# Shaping a minibinder around a strand and helix of a HIT domain protein

A lysine just past the target's first strand marked this site, offering a positive charge at the end of an otherwise greasy stretch that lay beside a helix. The target was a HIT domain-containing protein from Lactobacillus rodentium, and the binder was a 94-residue minibinder. Every structure here was modelled, and every verdict on binding was a prediction from those models, with nothing measured.

Target sequence: MLIIPKEHYQTWFDIPEETQVQLIQLMNKAKQFLDQQYSPRGYQVFSHVGKIAGQKISHTHFHLVPVY

Starting binder: GEWRRIPVRLPGPSGRTAPVWVREDDDGASVYVSLPIKNSDFAIVPRFPRSEAARRASAAGLARIVAPFADLGDFDDDPPPDVDDYPVPDLAAQ

Here is the predicted structure of the unmutated complex.
């Protein structure tokens, strides 16, 4: 699952802190939802910052990946 | 792949129709579904394997995929931003 800001920010560190708080709240809500629907054993949570770290598109996005 | 808009009727008393944006990844291995949340700065984009997408790319199939996410709120009718095609495990439970 991806979580993506509608406005353009290149990386996590370009997102205003108030908007970062909204992402945290949404990710927690999305995790609770995935627990209920799919009951995964765990999660990976990450974002790629910079091309060397795997960022291919200059619009930041976040991964919430259930692991079974 | 290009984002395409598919209107999807959600289950519920109002029979609400949500605009669902769908895109295949560049390798054709998976399908992305974009759910831009109304009154939020964010969109949620669940990803499904192509094997699931072949059965679920119809309006009825997308309704089943999207219905559980309707509890997160209503959705905007905006095209989603571009994102990386990252090969991650899909949402489908065993």

At the start, binder Asp41, Ala43 and Val45 paired through their backbone with target Lys6, Ile4 and Leu2. Binder Phe42 sat between that strand and the target helix. Each candidate added mutations to the working design, the best binder so far.

## p.Asp41Asn + p.Val83Ala

Carrying p.Asp41Asn + p.Val83Ala, the binder was predicted to bind like the starting design, which stayed in place. Asn41 kept the backbone pairing with target Lys6, which needs no particular side-chain charge. Ala83 lost target Ile4, but the pose shifted and binder Asp71 found a salt bridge to target Lys29, perhaps compensating.

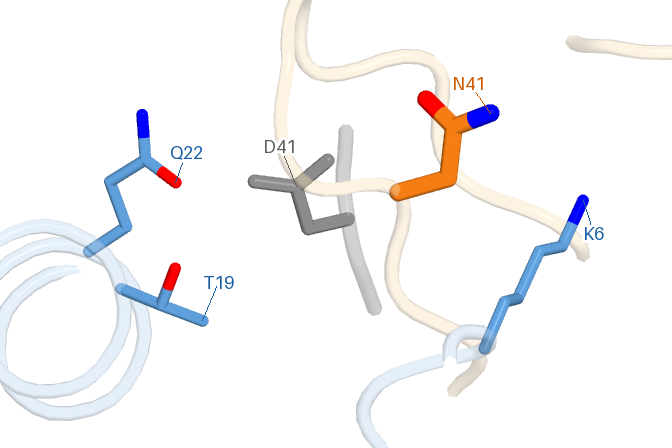
The p.Asp41Asn site near target Lys6, Thr19 and Gln22, with the old side chain gray, the new one orange and target residues blue. These views use one predicted model apiece and draw its polar contacts as dashes; only those that persist from model to model count as bonds in the text.

## p.Tyr32Glu + p.Ala43Glu + p.Leu72Glu + p.Asp90Glu

In predicted binding, p.Tyr32Glu + p.Ala43Glu + p.Leu72Glu + p.Asp90Glu was a step backward. Glu43 kept its strand pairing and reached target Lys6, while position 90 stayed uninvolved. Positions 32 and 72 let go of target Leu2 and Lys29, so trading hydrophobic packing for carboxylates was a plausible cost.

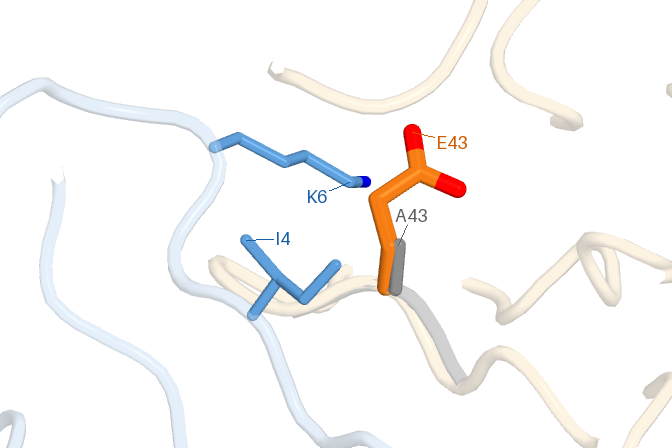
The p.Ala43Glu site with target Ile4 and Lys6.

## p.Gly15Ser + p.Arg56Glu

With p.Gly15Ser + p.Arg56Glu, modelled binding rose, and this became the working design. Neither position held a steady target contact before or after. Binder Leu91 newly packed against target Tyr38, but the contacts offered no direct explanation.

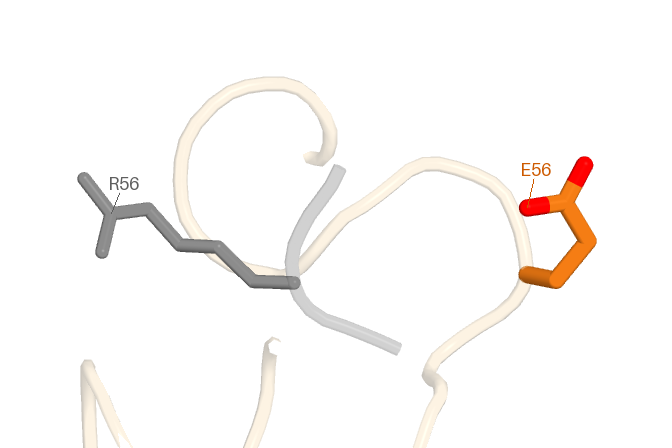
The p.Arg56Glu site, with the old binder laid onto the new pose and no target residue near enough to draw.

## p.Pro46Leu + p.Leu91Val

The p.Pro46Leu + p.Leu91Val candidate outperformed the working design in the prediction and replaced it. Pro46 had only grazed target Met1, whereas Leu46 packed against Met1 and Phe33, and leucine generally suits a strand better. Val91 exchanged target Tyr38 and Pro66 for Met1, keeping Leu34 and a backbone hydrogen bond to Tyr68. The pose also shifted, so credit could not be divided.

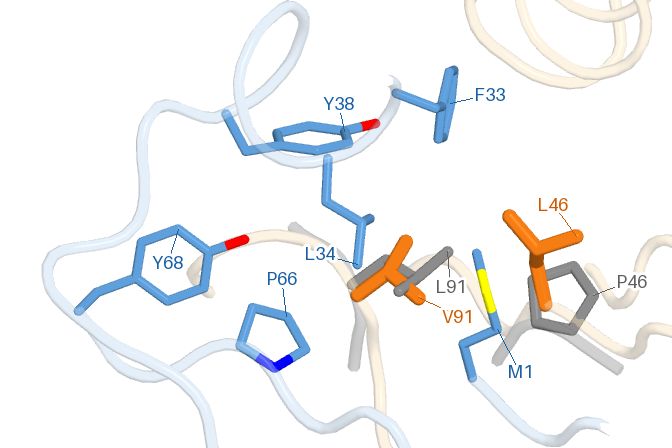
The p.Pro46Leu and p.Leu91Val sites with target Met1, Phe33, Leu34, Tyr38, Pro66 and Tyr68.

## p.Glu56Arg + p.Asp71Glu

Carrying p.Glu56Arg + p.Asp71Glu, the binder was expected to bind worse than the working design. Glu56 had by now been hydrogen-bonding to target Tyr38, whereas Arg56 only leaned on it, and Glu71 lost a faint contact with target Lys29. The shifted pose also gave up hydrogen bonds to target Lys6 and Thr19, which may have mattered.

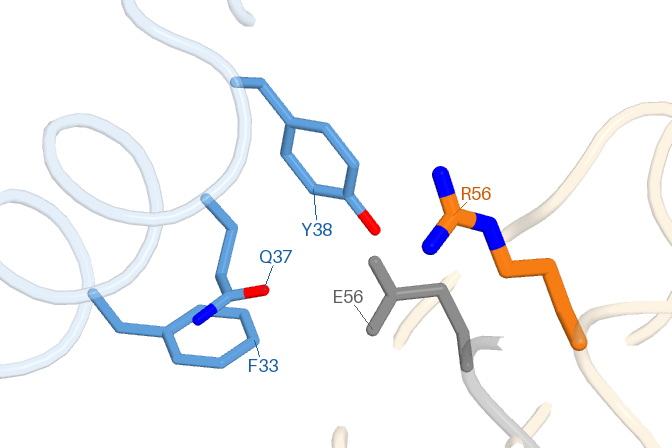
The p.Glu56Arg site with target Phe33, Gln37 and Tyr38.

## p.Glu56Arg + p.Pro87Lys

For computed binding, p.Glu56Arg + p.Pro87Lys was a setback. This time Arg56 both hydrogen-bonded to target Tyr38 and packed on it. Lys87 lost the proline's light contacts with target Leu2, His61 and His63, and removing that rigid ring may have loosened the binder's tail.

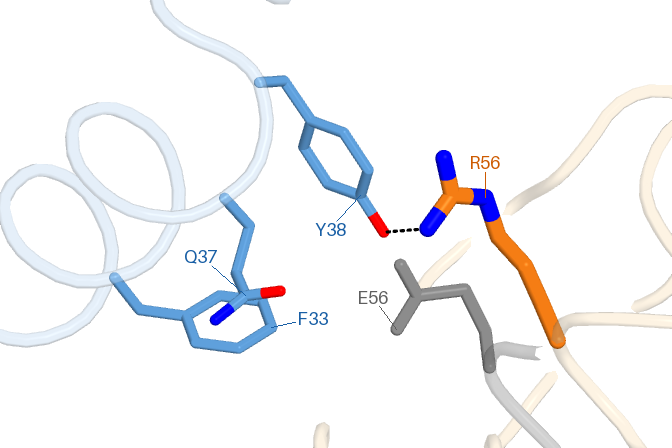
The p.Glu56Arg site near target Phe33, Gln37 and Tyr38.

## p.Phe42Ser + p.Ile65Trp + p.Tyr86Thr + p.Ala92Leu

With p.Phe42Ser + p.Ile65Trp + p.Tyr86Thr + p.Ala92Leu, modelled binding dropped steeply. Phe42 had filled the space among target Pro5, Thr19, Gln22, Leu23 and Leu26, where the small, polar serine made only glancing contact. Thr86 abandoned target Leu2, Ile4, Ile57 and His61 for target Lys56, and Leu92 lost target Tyr38. Trp65 spread from target Phe33 onto Leu34 and Tyr38 in the shifted pose. Losing both aromatic anchors was the likeliest cause.

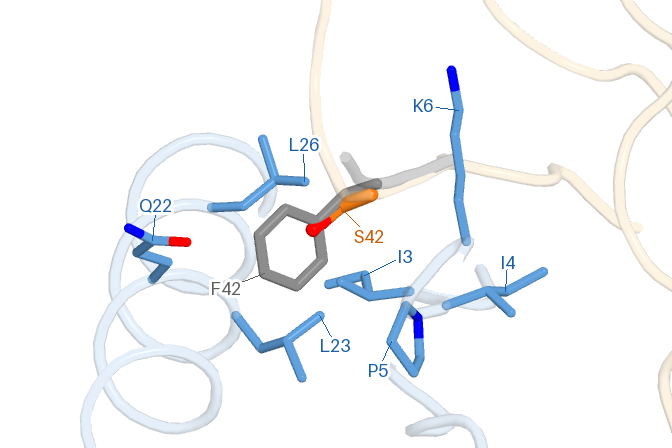
The p.Phe42Ser site with target Ile3, Ile4, Pro5, Lys6, Gln22, Leu23 and Leu26.

## p.Glu56Arg + p.Ala57Leu

The p.Glu56Arg + p.Ala57Leu candidate was predicted to perform like the working design and was not kept. Arg56 added target Gln37 to Tyr38, with hydrogen bonds and packing to both, while position 57 stayed off the target. The richer contacts brought no evident gain.

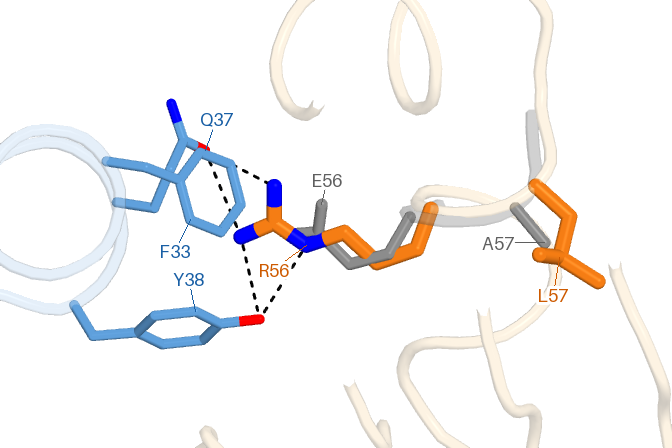
The p.Glu56Arg and p.Ala57Leu sites with target Phe33, Gln37 and Tyr38.

## p.Pro36Gly + p.Glu56Arg

Carrying p.Pro36Gly + p.Glu56Arg, the binder was predicted to bind better and became the working design. Arg56 again hydrogen-bonded to target Gln37 and Tyr38, and binder Leu72 reached target Gln25. Gly36, like the proline, made no steady contact but may have let its strand relax. Arginine had now accompanied worse, level and better predictions, so its partner mutations probably mattered.

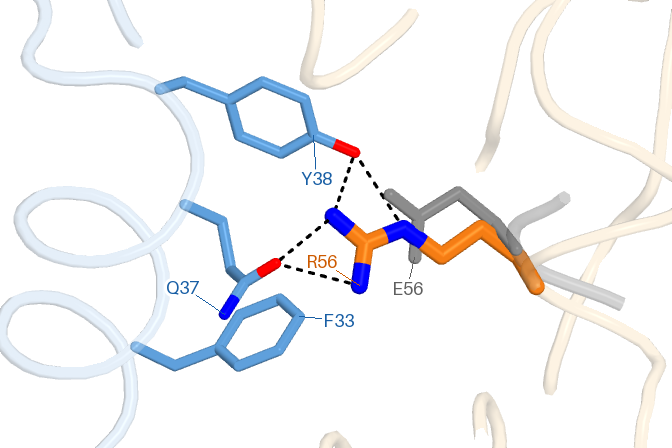
The p.Glu56Arg site beside target Phe33, Gln37 and Tyr38.

## p.Phe69Trp + p.Val88Ala

In predicted binding, p.Phe69Trp + p.Val88Ala was a long step backward. Trp69 kept target Leu26, Lys29 and Ala30, adding Met1 and a hydrogen bond to the Leu26 backbone. Ala88 lost target Met1 and nearly lost Leu2, and binder Tyr86 came away from target Leu2, Ile57 and His61. A loosened tail seemed likely, though crowding by the indole was also possible.

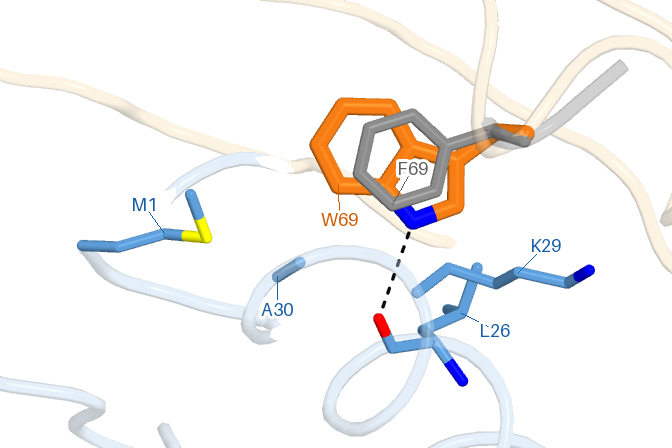
The p.Phe69Trp site with target Met1, Leu26, Lys29 and Ala30.

## p.Leu72His + p.Pro89Val

With p.Leu72His + p.Pro89Val, modelled binding held steady, and the working design stood. His72 kept target Gln25 and Leu26 but lost Lys29, while Val89 packed on target Val65 as proline had. Both replacements apparently covered enough of the same surface.

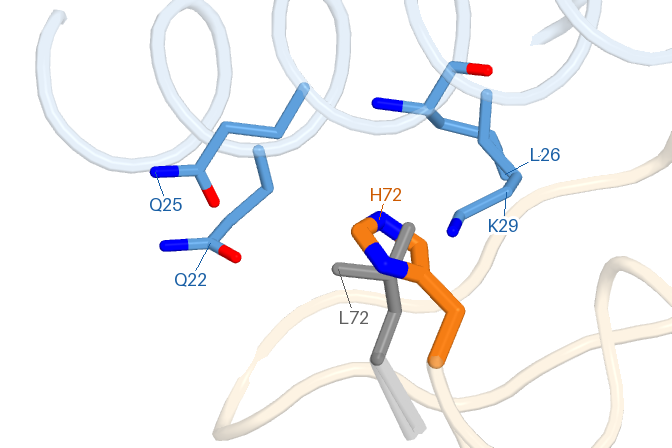
The p.Leu72His site with target Gln22, Gln25, Leu26 and Lys29.

## p.Asp41Phe + p.Leu46Ile + p.Arg64Lys + p.Leu72Val

The p.Asp41Phe + p.Leu46Ile + p.Arg64Lys + p.Leu72Val candidate outperformed the working design in the model and took its place. Phe41 kept the backbone pairing and packing with target Lys6, whose aliphatic stem can suit a ring. The other changes trimmed contacts: Ile46 released target Phe33, Lys64 eased off target Gln37, and Val72 released target Gln25. Meanwhile binder Phe48 settled on target Phe33 and Asp71 formed a salt bridge with target Lys29. The benefit may have come from this repacking, with no single mutation isolated.

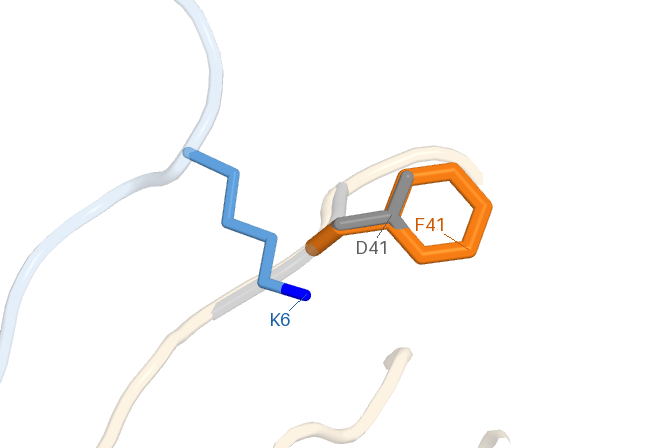
The p.Asp41Phe site with target Lys6.

## p.Ile46Gly + p.Val72Leu

Carrying p.Ile46Gly + p.Val72Leu, the binder was expected to bind less well. Leu72 regained target Gln25, but Gly46 scarcely reached target Met1. Glycine removes hydrophobic bulk and tends to destabilize strands, making it the likelier culprit.

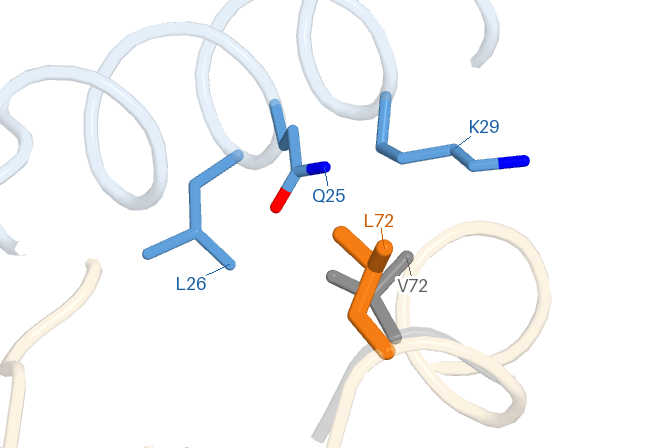
The p.Val72Leu site with target Gln25, Leu26 and Lys29.

## p.Phe48Tyr + p.Tyr86His

For computed binding, p.Phe48Tyr + p.Tyr86His was a severe setback. Tyr48 traded packing on target Phe33 and Tyr38 for a hydrogen bond to Tyr38, which binder Glu52 no longer held. His86 made no steady contact where tyrosine had covered target Leu2, Ile4, Ile57 and His61. The smaller, more polar ring probably suited that largely hydrophobic patch poorly.

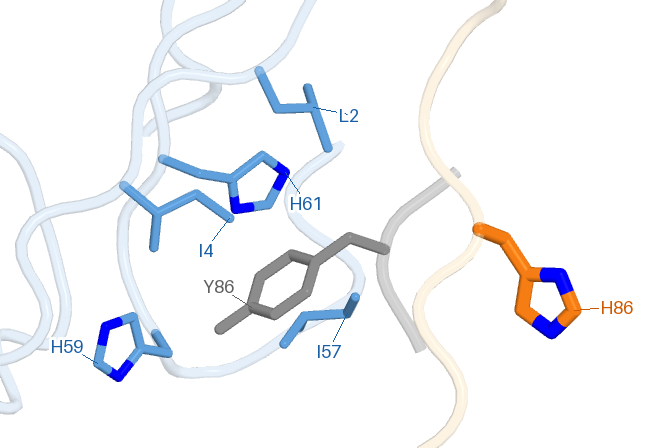
The p.Tyr86His site with target Leu2, Ile4, Ile57, His59 and His61.

## p.Ile44Leu + p.Asp71Ser

With p.Ile44Leu + p.Asp71Ser, predicted binding stayed level, and neither was adopted. Leu44 moved from target Leu26 to Met1 and Ile3, exchanging one hydrophobic contact surface for another. Ser71 gave up the salt bridge to target Lys29, suggesting that this pairing was dispensable.

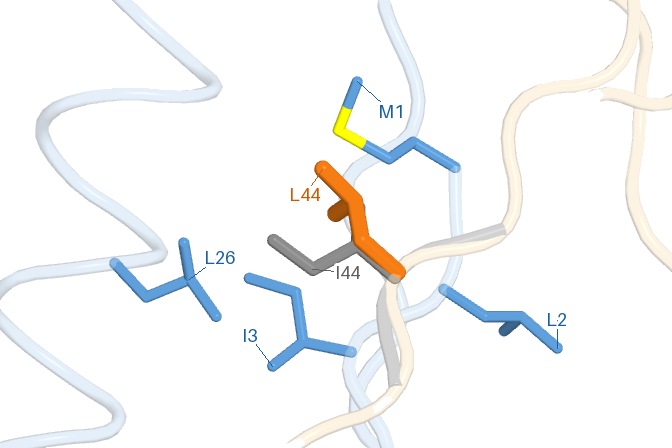
The p.Ile44Leu site with target Met1, Leu2, Ile3 and Leu26.

## p.Glu52Asp + p.Asp71Glu

The p.Glu52Asp + p.Asp71Glu candidate matched the working design in the prediction and was set aside. The shorter Asp52 kept its hydrogen bond to target Tyr38 but lost the packing. The longer Glu71 kept the salt bridge to target Lys29 and added packing. Either acid seemed able to reach each partner.

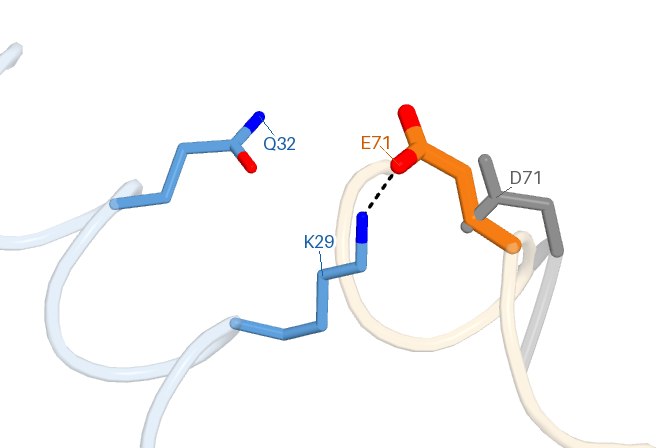
The p.Asp71Glu site with target Lys29 and Gln32.

## p.Phe41Met + p.Phe42Ile

Carrying p.Phe41Met + p.Phe42Ile, the binder was predicted to bind more weakly. Met41 preserved the contacts with target Lys6. Ile42 held target Gln22, Leu23 and Leu26 but lost Pro5 and Thr19, suggesting that this pocket needed the ring's reach as well as its hydrophobicity.

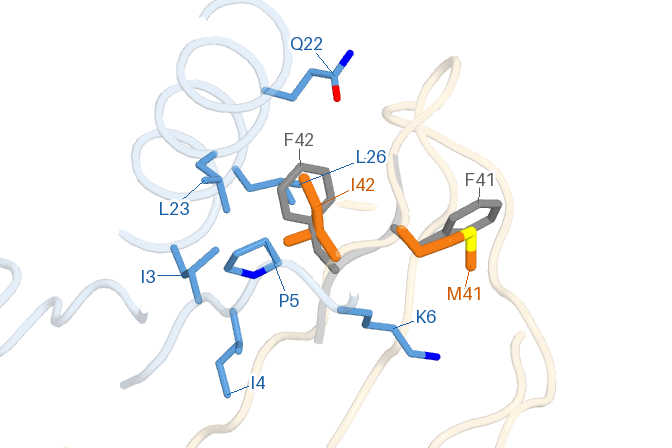
The p.Phe41Met and p.Phe42Ile sites with target Pro5, Lys6, Gln22, Leu23 and Leu26.

## p.Pro87Ile + p.Ala93Trp

In modelled binding, p.Pro87Ile + p.Ala93Trp lost ground. Trp93 left target Tyr68 for Leu34, Tyr38 and Pro66, and binder Val91 lost target Leu34. Ile87 only brushed target Leu2, which binder Tyr86 and Val88 both released. Either the added bulk or the missing proline could have unseated the tail.

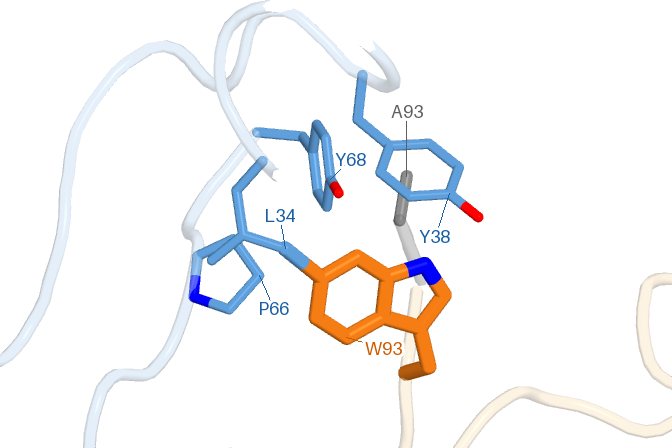
The p.Ala93Trp site with target Leu34, Tyr38, Pro66 and Tyr68, the old binder laid onto the new pose.

## p.Asp85Pro + p.Val91Leu

With p.Asp85Pro + p.Val91Leu, predicted binding fell. Leu91 added target Pro66, but Pro85 loosened its hold on target Ile57 and binder Ala92 lost target Tyr38. Proline may have constrained the loop unfavorably, although the earlier gain had also come with valine replacing leucine at 91.

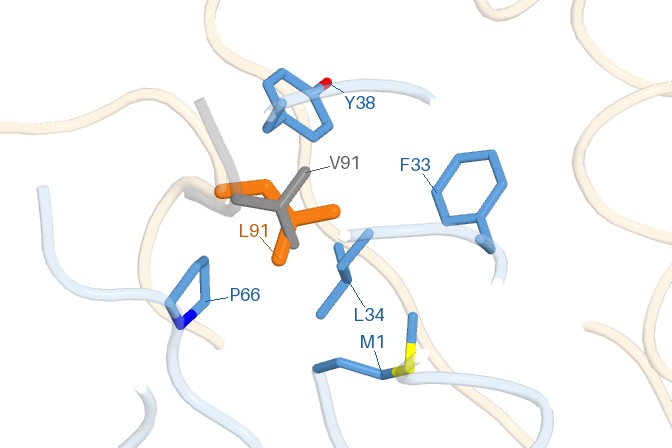
The p.Val91Leu site with target Met1, Phe33, Leu34, Tyr38 and Pro66.

## The design and its target

The best design was the candidate that introduced p.Asp41Phe + p.Leu46Ile + p.Arg64Lys + p.Leu72Val. It also carried Ser15, Gly36 and Val91, with position 56 back at arginine. Its interface was modelled confidently, and its predicted binding far exceeded that of the start.

Final binder: GEWRRIPVRLPGPSSRTAPVWVREDDDGASVYVSLGIKNSFFAIVIRFPRSEAARRASAAGLAKIVAPFADVGDFDDDPPPDVDDYPVPDVAAQ

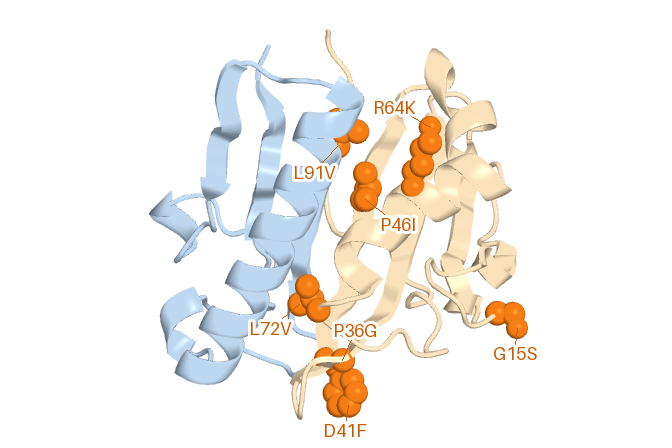
The final complex, with the target pale blue, the binder pale orange and side chains that differ from the start as orange spheres.

Because mutations always came in groups, the preferences at single positions remained inferences. The predictions favored a binder strand pairing through positions 41, 43 and 45 with target Lys6, Ile4 and Leu2. Along it they favored phenylalanine at 42 between the target's strand and helix, a branched aliphatic residue at 46 against target Met1, and phenylalanine at 48 against target Phe33 and Tyr38. Binder Phe69 and a modest hydrophobic residue at 72 covered target Leu26 and Lys29.

In the tail, the models favored Tyr86 over target Leu2, Ile4, Ile57 and His61, followed by Pro87, Val88 and compact residues at 91 to 93. The polar contacts at binder 52 and 71 tolerated substitution. The changes to avoid, on these predictions, were shrinking the side chains at 42, 46, 86 or 88, replacing Pro87, and swapping packed residues for acids. Tryptophans added contacts at 65, 69 and 93, yet each came in a candidate predicted to bind worse.